Side-chain swaps in a minibinder against a cyanobacterial diphosphokinase

The target is 2-amino-4-hydroxy-6-hydroxymethyldihydropteridine diphosphokinase from Cyanophyceae.

Target sequence: MVECTDLSISPSDPPLVAIALGSNLGEPLRQLRSAVQELAQTPGIRVLACSPWYRTAPLGPPQPDYWNGCLIARVQLSPWALLQRLQAIEVQFGRQRQAHWGPRTLDLDLLLYGDRVMTTAELTLPHPRLAERPFVLVPLAAISPHWRHPLLGETIQTLRERVGDAGIIAVLSDDAGETTFATAADRPLPEPRESPESGGTPLGSGAVAAPNQLPRILDLSSHR

Starting binder sequence: SDEEKMELLRQRMNYILAVVKEDPGGFDGVMPLVRRRMRRKGFSEEQIEAFRDEARRRARELLQ

The predicted pose of the binder on its target:
Amino acid sequence: MVECTDLSISPSDPPLVAIALGSNLGEPLRQLRSAVQELAQTPGIRVLACSPWYRTAPLGPPQPDYWNGCLIARVQLSPWALLQRLQAIEVQFGRQRQAHWGPRTLDLDLLLYGDRVMTTAELTLPHPRLAERPFVLVPLAAISPHWRHPLLGETIQTLRERVGDAGIIAVLSDDAGETTFATAADRPLPEPRESPESGGTPLGSGAVAAPNQLPRILDLSSHR
Amino acid sequence: SDEEKMELLRQRMNYILAVVKEDPGGFDGVMPLVRRRMRRKGFSEEQIEAFRDEARRRARELLQ
């Protein structure tokens, strides 16, 4: 049995990837749909599923609501080539639309690339914010609830349940248009089986850095 | 094996630091999930606490 889950298809299939999309300026839904088309038309990318679009409250300073979604694709691109393509699409949409329709924002984030784990200056997989953002987890769980986070070992559905749906305002459906999204009140509150790690653990003043302690951790007793 | 446990520690450390780099407050949100994973992989509570202490130390250095 492998620790990466059985979400993966056979080794002969191109890797499965998850991409988050967001926009809150100009015509967000039009931009998001066009971005999906650009991805689908890219050689080596085969889009398999798109989540509904969700209207979400922005984080940080006051700004327009976002529309967010996720898609699943099979890719024949390396993680680096895929990242470059996503960035190129972001530039294309920002530059093309800003001159005519005012400021525009298109955010494309690579969330998962198969079971790959990597951390470089330019790319971290899985995406470091994946496990904490309802506006990523809610759409992703709608189309891939059983995919396991390769580092945390939890399914997307479990992560979604942990973070809830704060900030998710509405969902767009083909039949009903925009409808109010079900709130966290429609789900049981998590039982208090786990306290958050101290919610005020300050990353205080810098202490003198100790050398690499990871090998010493393995030397600690593991009996019991 | 010790090699598998060492790789798990390195991967989790790098991930936690990436989380903190994106959001300094993210340490508290991600650490419980990492600790749960470590328990399921057979680390002792002593080892888990030592790992958390080292991760906190490195996060502080990163944010200086």

Every structure and every effect on binding described here comes from computation rather than measurement.

Computationally, the binder carrying p.Val19Phe and p.Asp23Gly binds far less favorably than the starting design, which serves as the reference. Binder Val19, in helix 1, rests against target Pro128, while binder Asp23, in the following loop, lies near the like-charged target Glu132. The variant cannot be placed reliably. A bulky ring or a loosened loop could be responsible, and neither swap is kept.

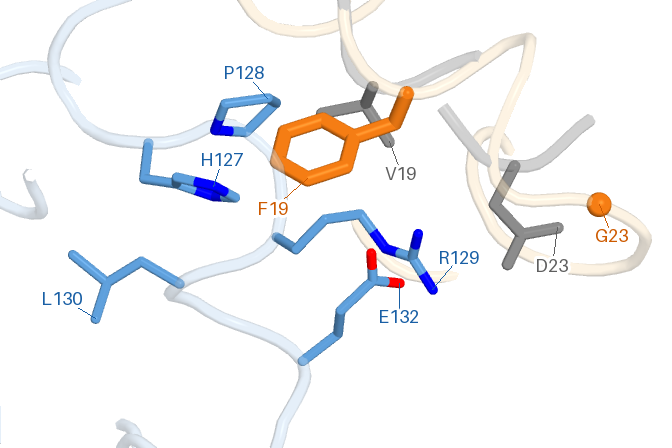
The p.Val19Phe and p.Asp23Gly swaps are overlaid on the reference pose, with old side chains gray, new ones orange, and target residues, including Pro128 and Glu132, blue. Throughout, dashed lines are the polar contacts of just the one model drawn; the text follows the consensus of the predictions, so the two can differ.

There is reason to expect that p.Asn14Ala with p.Arg57Lys makes binding neither stronger nor weaker. Binder position 14, in helix 1, touches target Thr119 with either side chain. In helix 3, lysine gives up the arginine's contact with target Ala209, and the shifted pose loses the hydrogen bond from binder Tyr15 to target His149. These losses carry little apparent cost, and the reference stands.

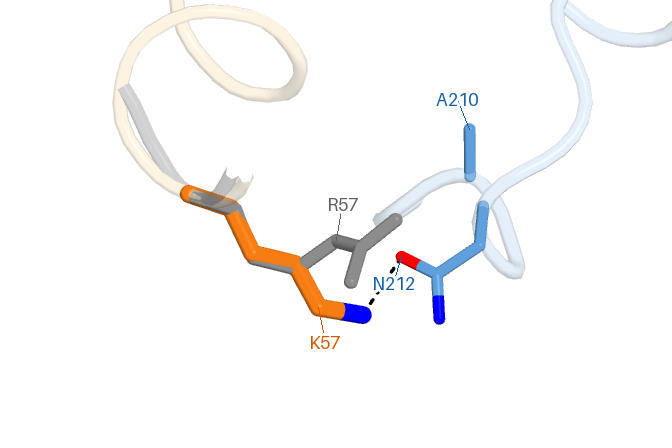
The p.Arg57Lys swap is shown in the new pose near target Ala210 and Asn212.

Once p.Lys5Ile is introduced, the predicted interaction weakens sharply. Binder Lys5, early in helix 1, lies against target Leu218. Isoleucine might seem a natural partner for leucine, but this design has no dependable pose, so contacts cannot explain the loss. Lysine stays.

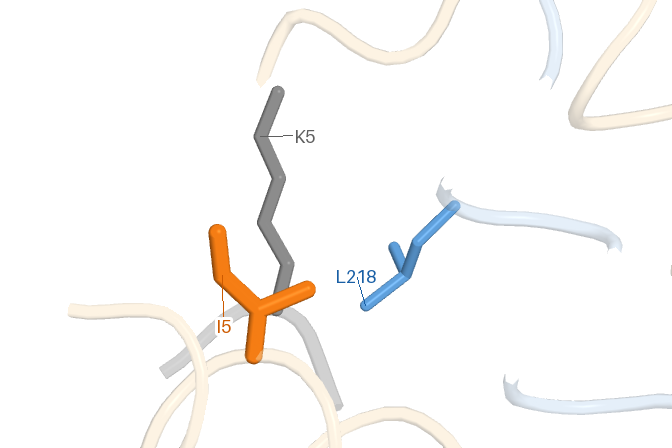
The p.Lys5Ile swap is overlaid on the reference pose beside target Leu218.

Think of p.Ala50Lys with p.Arg58Ile as a large downgrade to predicted binding. Both sit in helix 3, where binder Ala50 grazes target Ile217 and Leu220, and binder Arg58 brushes target Asn212, Gln213 and Leu214. No trustworthy pose emerges. A long, charged side chain may suit those hydrophobic neighbors poorly, though the swaps are not tested apart. Both are dropped.

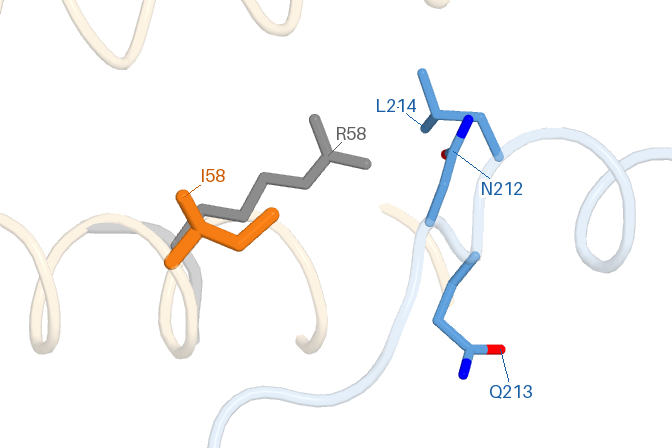
The p.Arg58Ile swap is overlaid on the reference pose near target Asn212, Gln213 and Leu214.

The swap p.Asp23Asn is likely an improvement in computed binding. In the binder's loop, aspartate holds a negative charge near target Glu132. Asparagine, similar in size but neutral, hydrogen-bonds to that glutamate and leans on target Arg129. Trading repulsion for a hydrogen bond plausibly outweighs the contacts lost with target Pro215, Leu218 and Leu220 as the pose moves. This design becomes the reference.

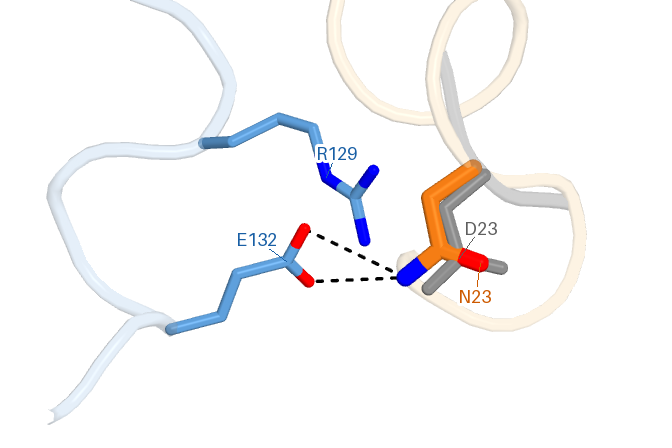
The p.Asp23Asn swap is shown in the new pose with target Arg129 and Glu132.

In the calculations, the binder carrying p.Asn23His and p.Leu33Asn binds much less favorably than the reference. One swap replaces the asparagine bonded to target Glu132. The other puts a polar amide in helix 2, where leucine nestles against target Leu152 and Arg162. With the variant's placement uncertain, either could be at fault, and both are discarded.

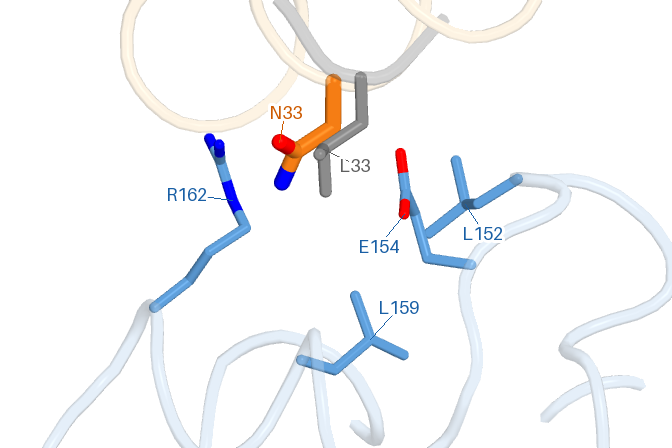
The p.Leu33Asn swap is overlaid on the reference pose among target Leu152, Glu154, Leu159 and Arg162.

There is reason to expect that p.Arg36Tyr makes binding far weaker. Binder Arg36, in helix 2, forms a salt bridge with target Glu154. Tyrosine cannot supply the positive charge, which may be why this design finds no convincing pose. Arginine is retained.

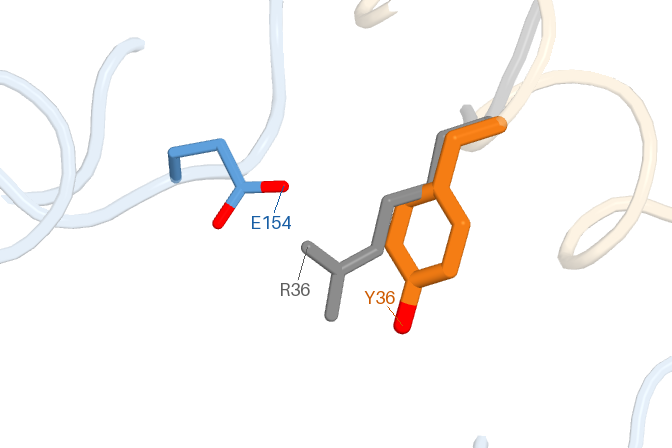
The p.Arg36Tyr swap is overlaid on the reference pose beside target Glu154.

Once p.Glu7His and p.Arg58Gln are introduced, the modelled interaction strengthens. Binder position 7, in helix 1, has no lasting target contact before or after. In helix 3, binder Gln58 skims target Ala209 and Ala210, whereas the reference's arginine has no steady partner. The pose shifts and recovers contacts with target Pro215, Leu218 and Leu220, so the benefit may be indirect. Neither swap can be credited alone, and both enter the reference.

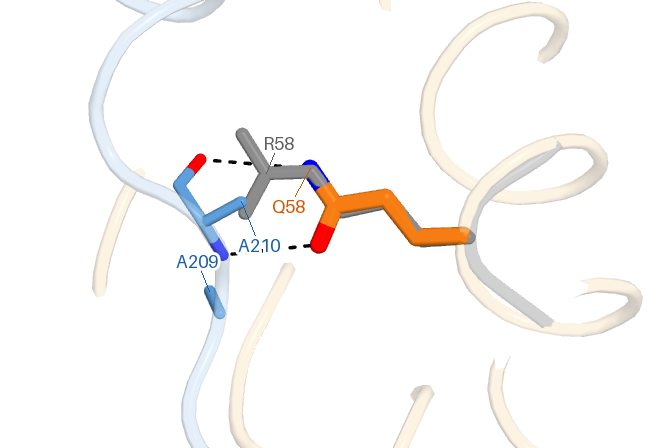
The p.Arg58Gln swap is shown in the new pose near target Ala209 and Ala210.

Think of p.Asn14Ala with p.Asn23Asp as a steep downgrade to expected binding. Binder Ala14 still touches target Thr119. Binder Asp23 gains a salt bridge with target Arg129 but forfeits the hydrogen bond to target Glu132, and contacts with target Leu214 and Leu220 lapse elsewhere. Since alanine was tolerated earlier, aspartate is the likelier cause despite its ion pair. The reference is unchanged.

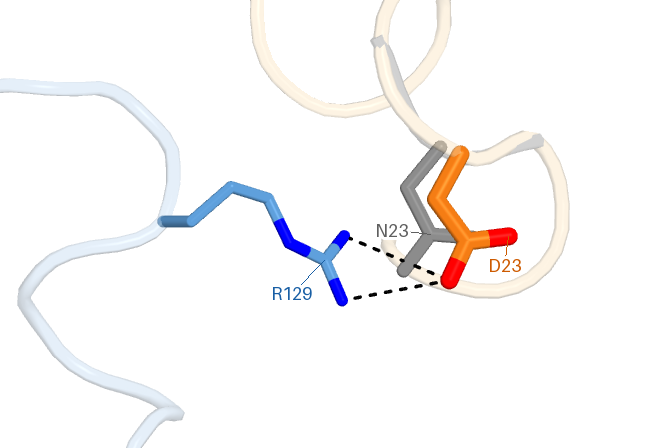
The p.Asn23Asp swap is shown in the new pose beside target Arg129.

The swap p.Tyr15Met is predicted to be a major setback. From helix 1, binder Tyr15 fits against target Pro128, His149 and Leu151 and hydrogen-bonds to that histidine. Methionine offers neither the ring nor the hydroxyl, which probably explains why no reliable pose is found. Tyrosine stays.

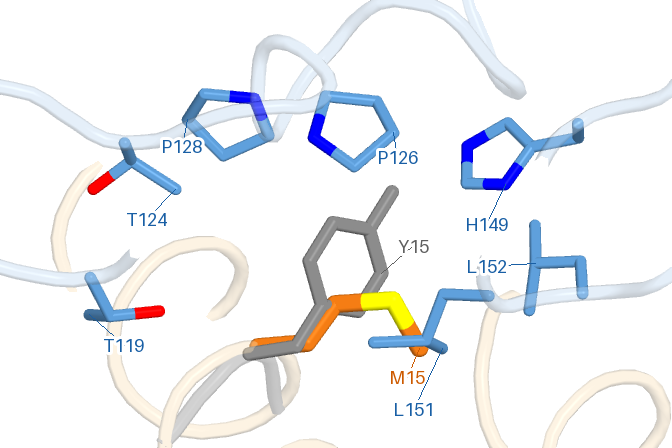
The p.Tyr15Met swap is overlaid on the reference pose among target residues including Pro128, His149 and Leu151.

Computationally, the binder carrying p.Met6Gln and p.Glu22Ala, both in helix 1, binds more favorably than the reference. Binder Gln6 abandons methionine's contacts with target Leu214, Pro215 and Leu218, while binder Ala22 keeps glutamate's contacts with target Pro128 and Arg129. In the shifted pose, binder Tyr15 leaves target Pro128, meets target Thr119 and Thr124, and hydrogen-bonds to the backbone of target Pro126. This reseating may repay the lost packing, although neither swap is isolated. Both are carried forward.

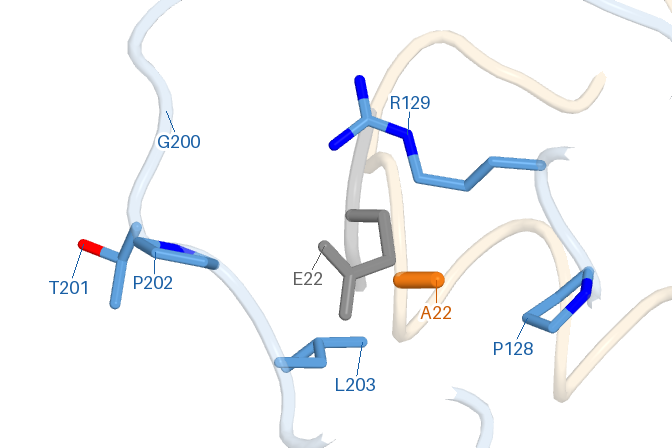
The p.Glu22Ala swap is shown with target residues including Pro128 and Arg129.

There is reason to expect that p.Asn14Ala alone leaves binding about as strong as before. The pose moves, but alanine touches target Thr119 as asparagine does, suggesting that the amide contributes little. The reference keeps asparagine.

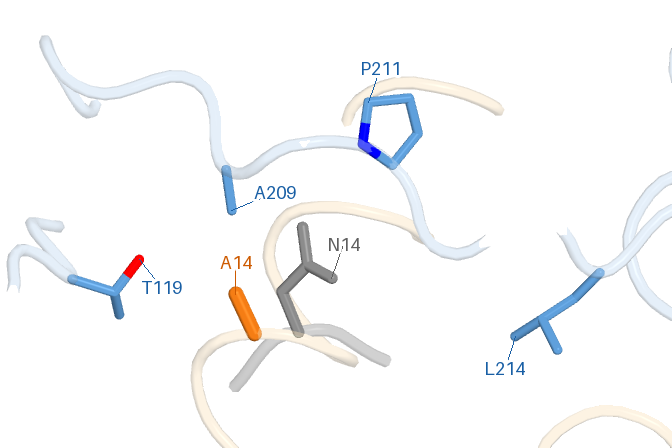
The p.Asn14Ala swap is shown with target Thr119, Ala209, Pro211 and Leu214.

Once p.Gln6Ala is introduced, the predicted interaction persists at much the same strength. Neither side chain holds a steady target contact. As the pose shifts, target Arg162 gains a hydrogen bond from the backbone of binder Gly29 and is no longer close to the like-charged binder Arg36, while binder Arg40 loses its salt bridge to target Glu154. These changes may cancel, and glutamine remains.

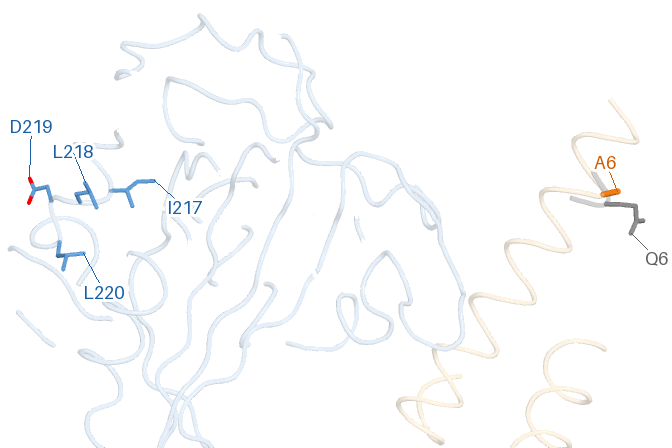
The p.Gln6Ala swap is shown with target Ile217, Leu218, Asp219 and Leu220.

Think of p.Asn23Asp with p.Arg37Gln as a large downgrade to modelled binding. Aspartate replaces the hydrogen bond to target Glu132 with a like charge. In helix 2, binder Gln37 keeps arginine's contact with target Leu152 but not with target Gly153. Binder Tyr15 also regains target Pro128 while losing its packing against target Thr119 and His149 and its bond to target Pro126. Both swaps may contribute, and neither is kept.

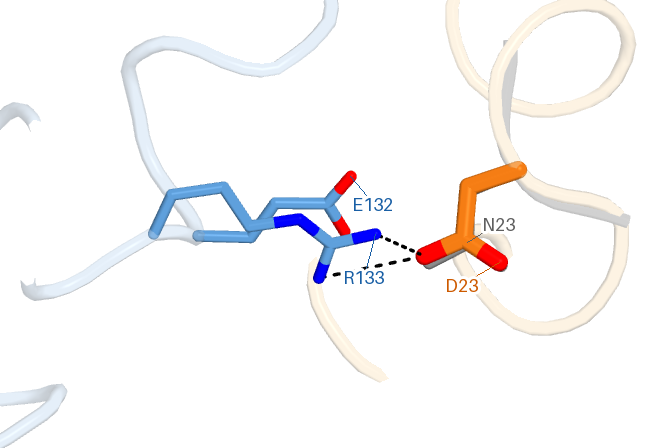
The p.Asn23Asp swap is shown in the new pose near target Glu132 and Arg133.

The pair p.Arg12Leu and p.Met13Leu is likely an improvement in predicted binding. In helix 1, binder Leu12 takes over arginine's contact with target Leu151, while binder position 13 has no steady target partner either way. The pose adjusts so that binder Gln11 also meets target Leu151, and binder Arg37 hydrogen-bonds to that leucine's backbone. Binder Tyr15 returns to target Pro128, giving up target Thr119 and the bond to target Pro126. A better hydrophobic match is a plausible explanation, but the swaps are tested only together. Both join the reference.

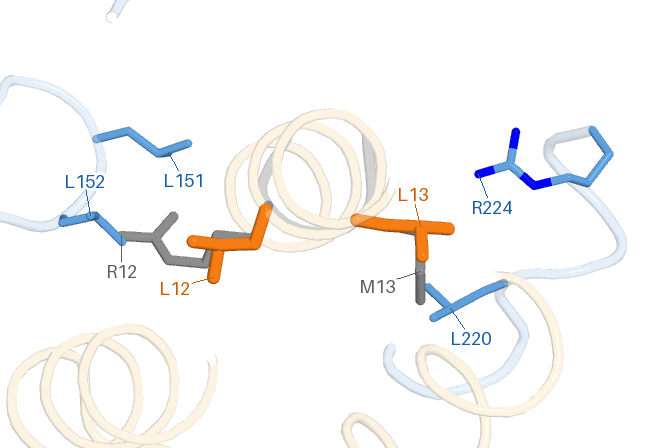
The p.Arg12Leu and p.Met13Leu swaps are shown in the new pose with target residues including Leu151 and Leu152.

Computationally, the binder carrying p.Leu9Ala and p.Asn23Asp binds less favorably than the reference. Shortening binder Leu9, in helix 1, leaves only a glancing contact with target Ile217. Binder Asp23 loses the packing against target Arg129 and again faces target Glu132 with a like charge instead of a hydrogen bond. Either change could matter, and both are set aside.

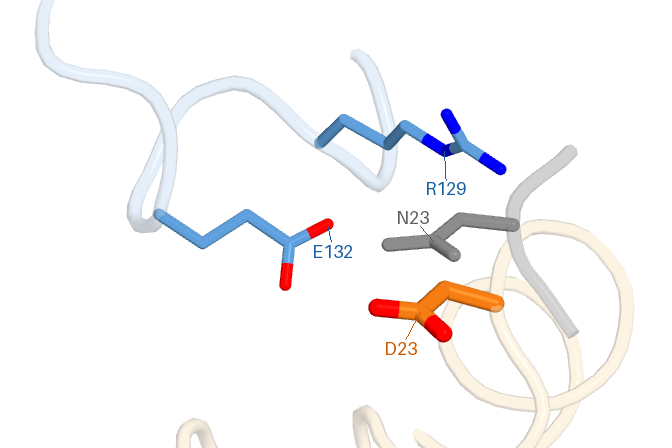
The p.Asn23Asp swap is shown with target Arg129 and Glu132.

The best design overall carries p.Met6Gln, p.Glu7His, p.Arg12Leu, p.Met13Leu, p.Glu22Ala, p.Asp23Asn and p.Arg58Gln. It is predicted to bind far better than the start, with a confidently modelled interface.

Final binder sequence: SDEEKQHLLRQLLNYILAVVKANPGGFDGVMPLVRRRMRRKGFSEEQIEAFRDEARRQARELLQ

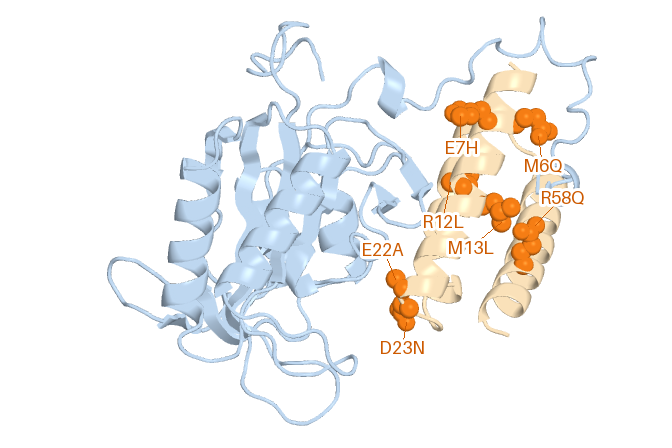
The whole final complex is shown with the target pale blue, the binder pale orange, and side chains that differ from the start as orange spheres.

The predictions favor an interface carried by the binder's first two helices and the loop between them. The clearest preference is for a small, neutral hydrogen-bond donor, asparagine, at binder position 23, facing target Glu132. Helix 1 does best with Tyr15 against target Pro128 and His149, and the best design surrounds it with nonpolar side chains: binder Leu12 on target Leu151, and binder Val19 and Ala22 on target Pro128. In helix 2, the predictions favor a positive charge at position 36 for target Glu154. Binder Leu9, Leu33 and Arg37 also seem worth keeping, though that evidence comes from paired swaps, whereas binder Gln6 and Asn14 can each give way to alanine.

The predictions disfavor aspartate at binder position 23, methionine at 15, tyrosine at 36 and, for unclear reasons, isoleucine at 5. Less certainly, they argue against a bulky ring at binder position 19, a polar residue at 33, and lysine at 50 combined with isoleucine at 58.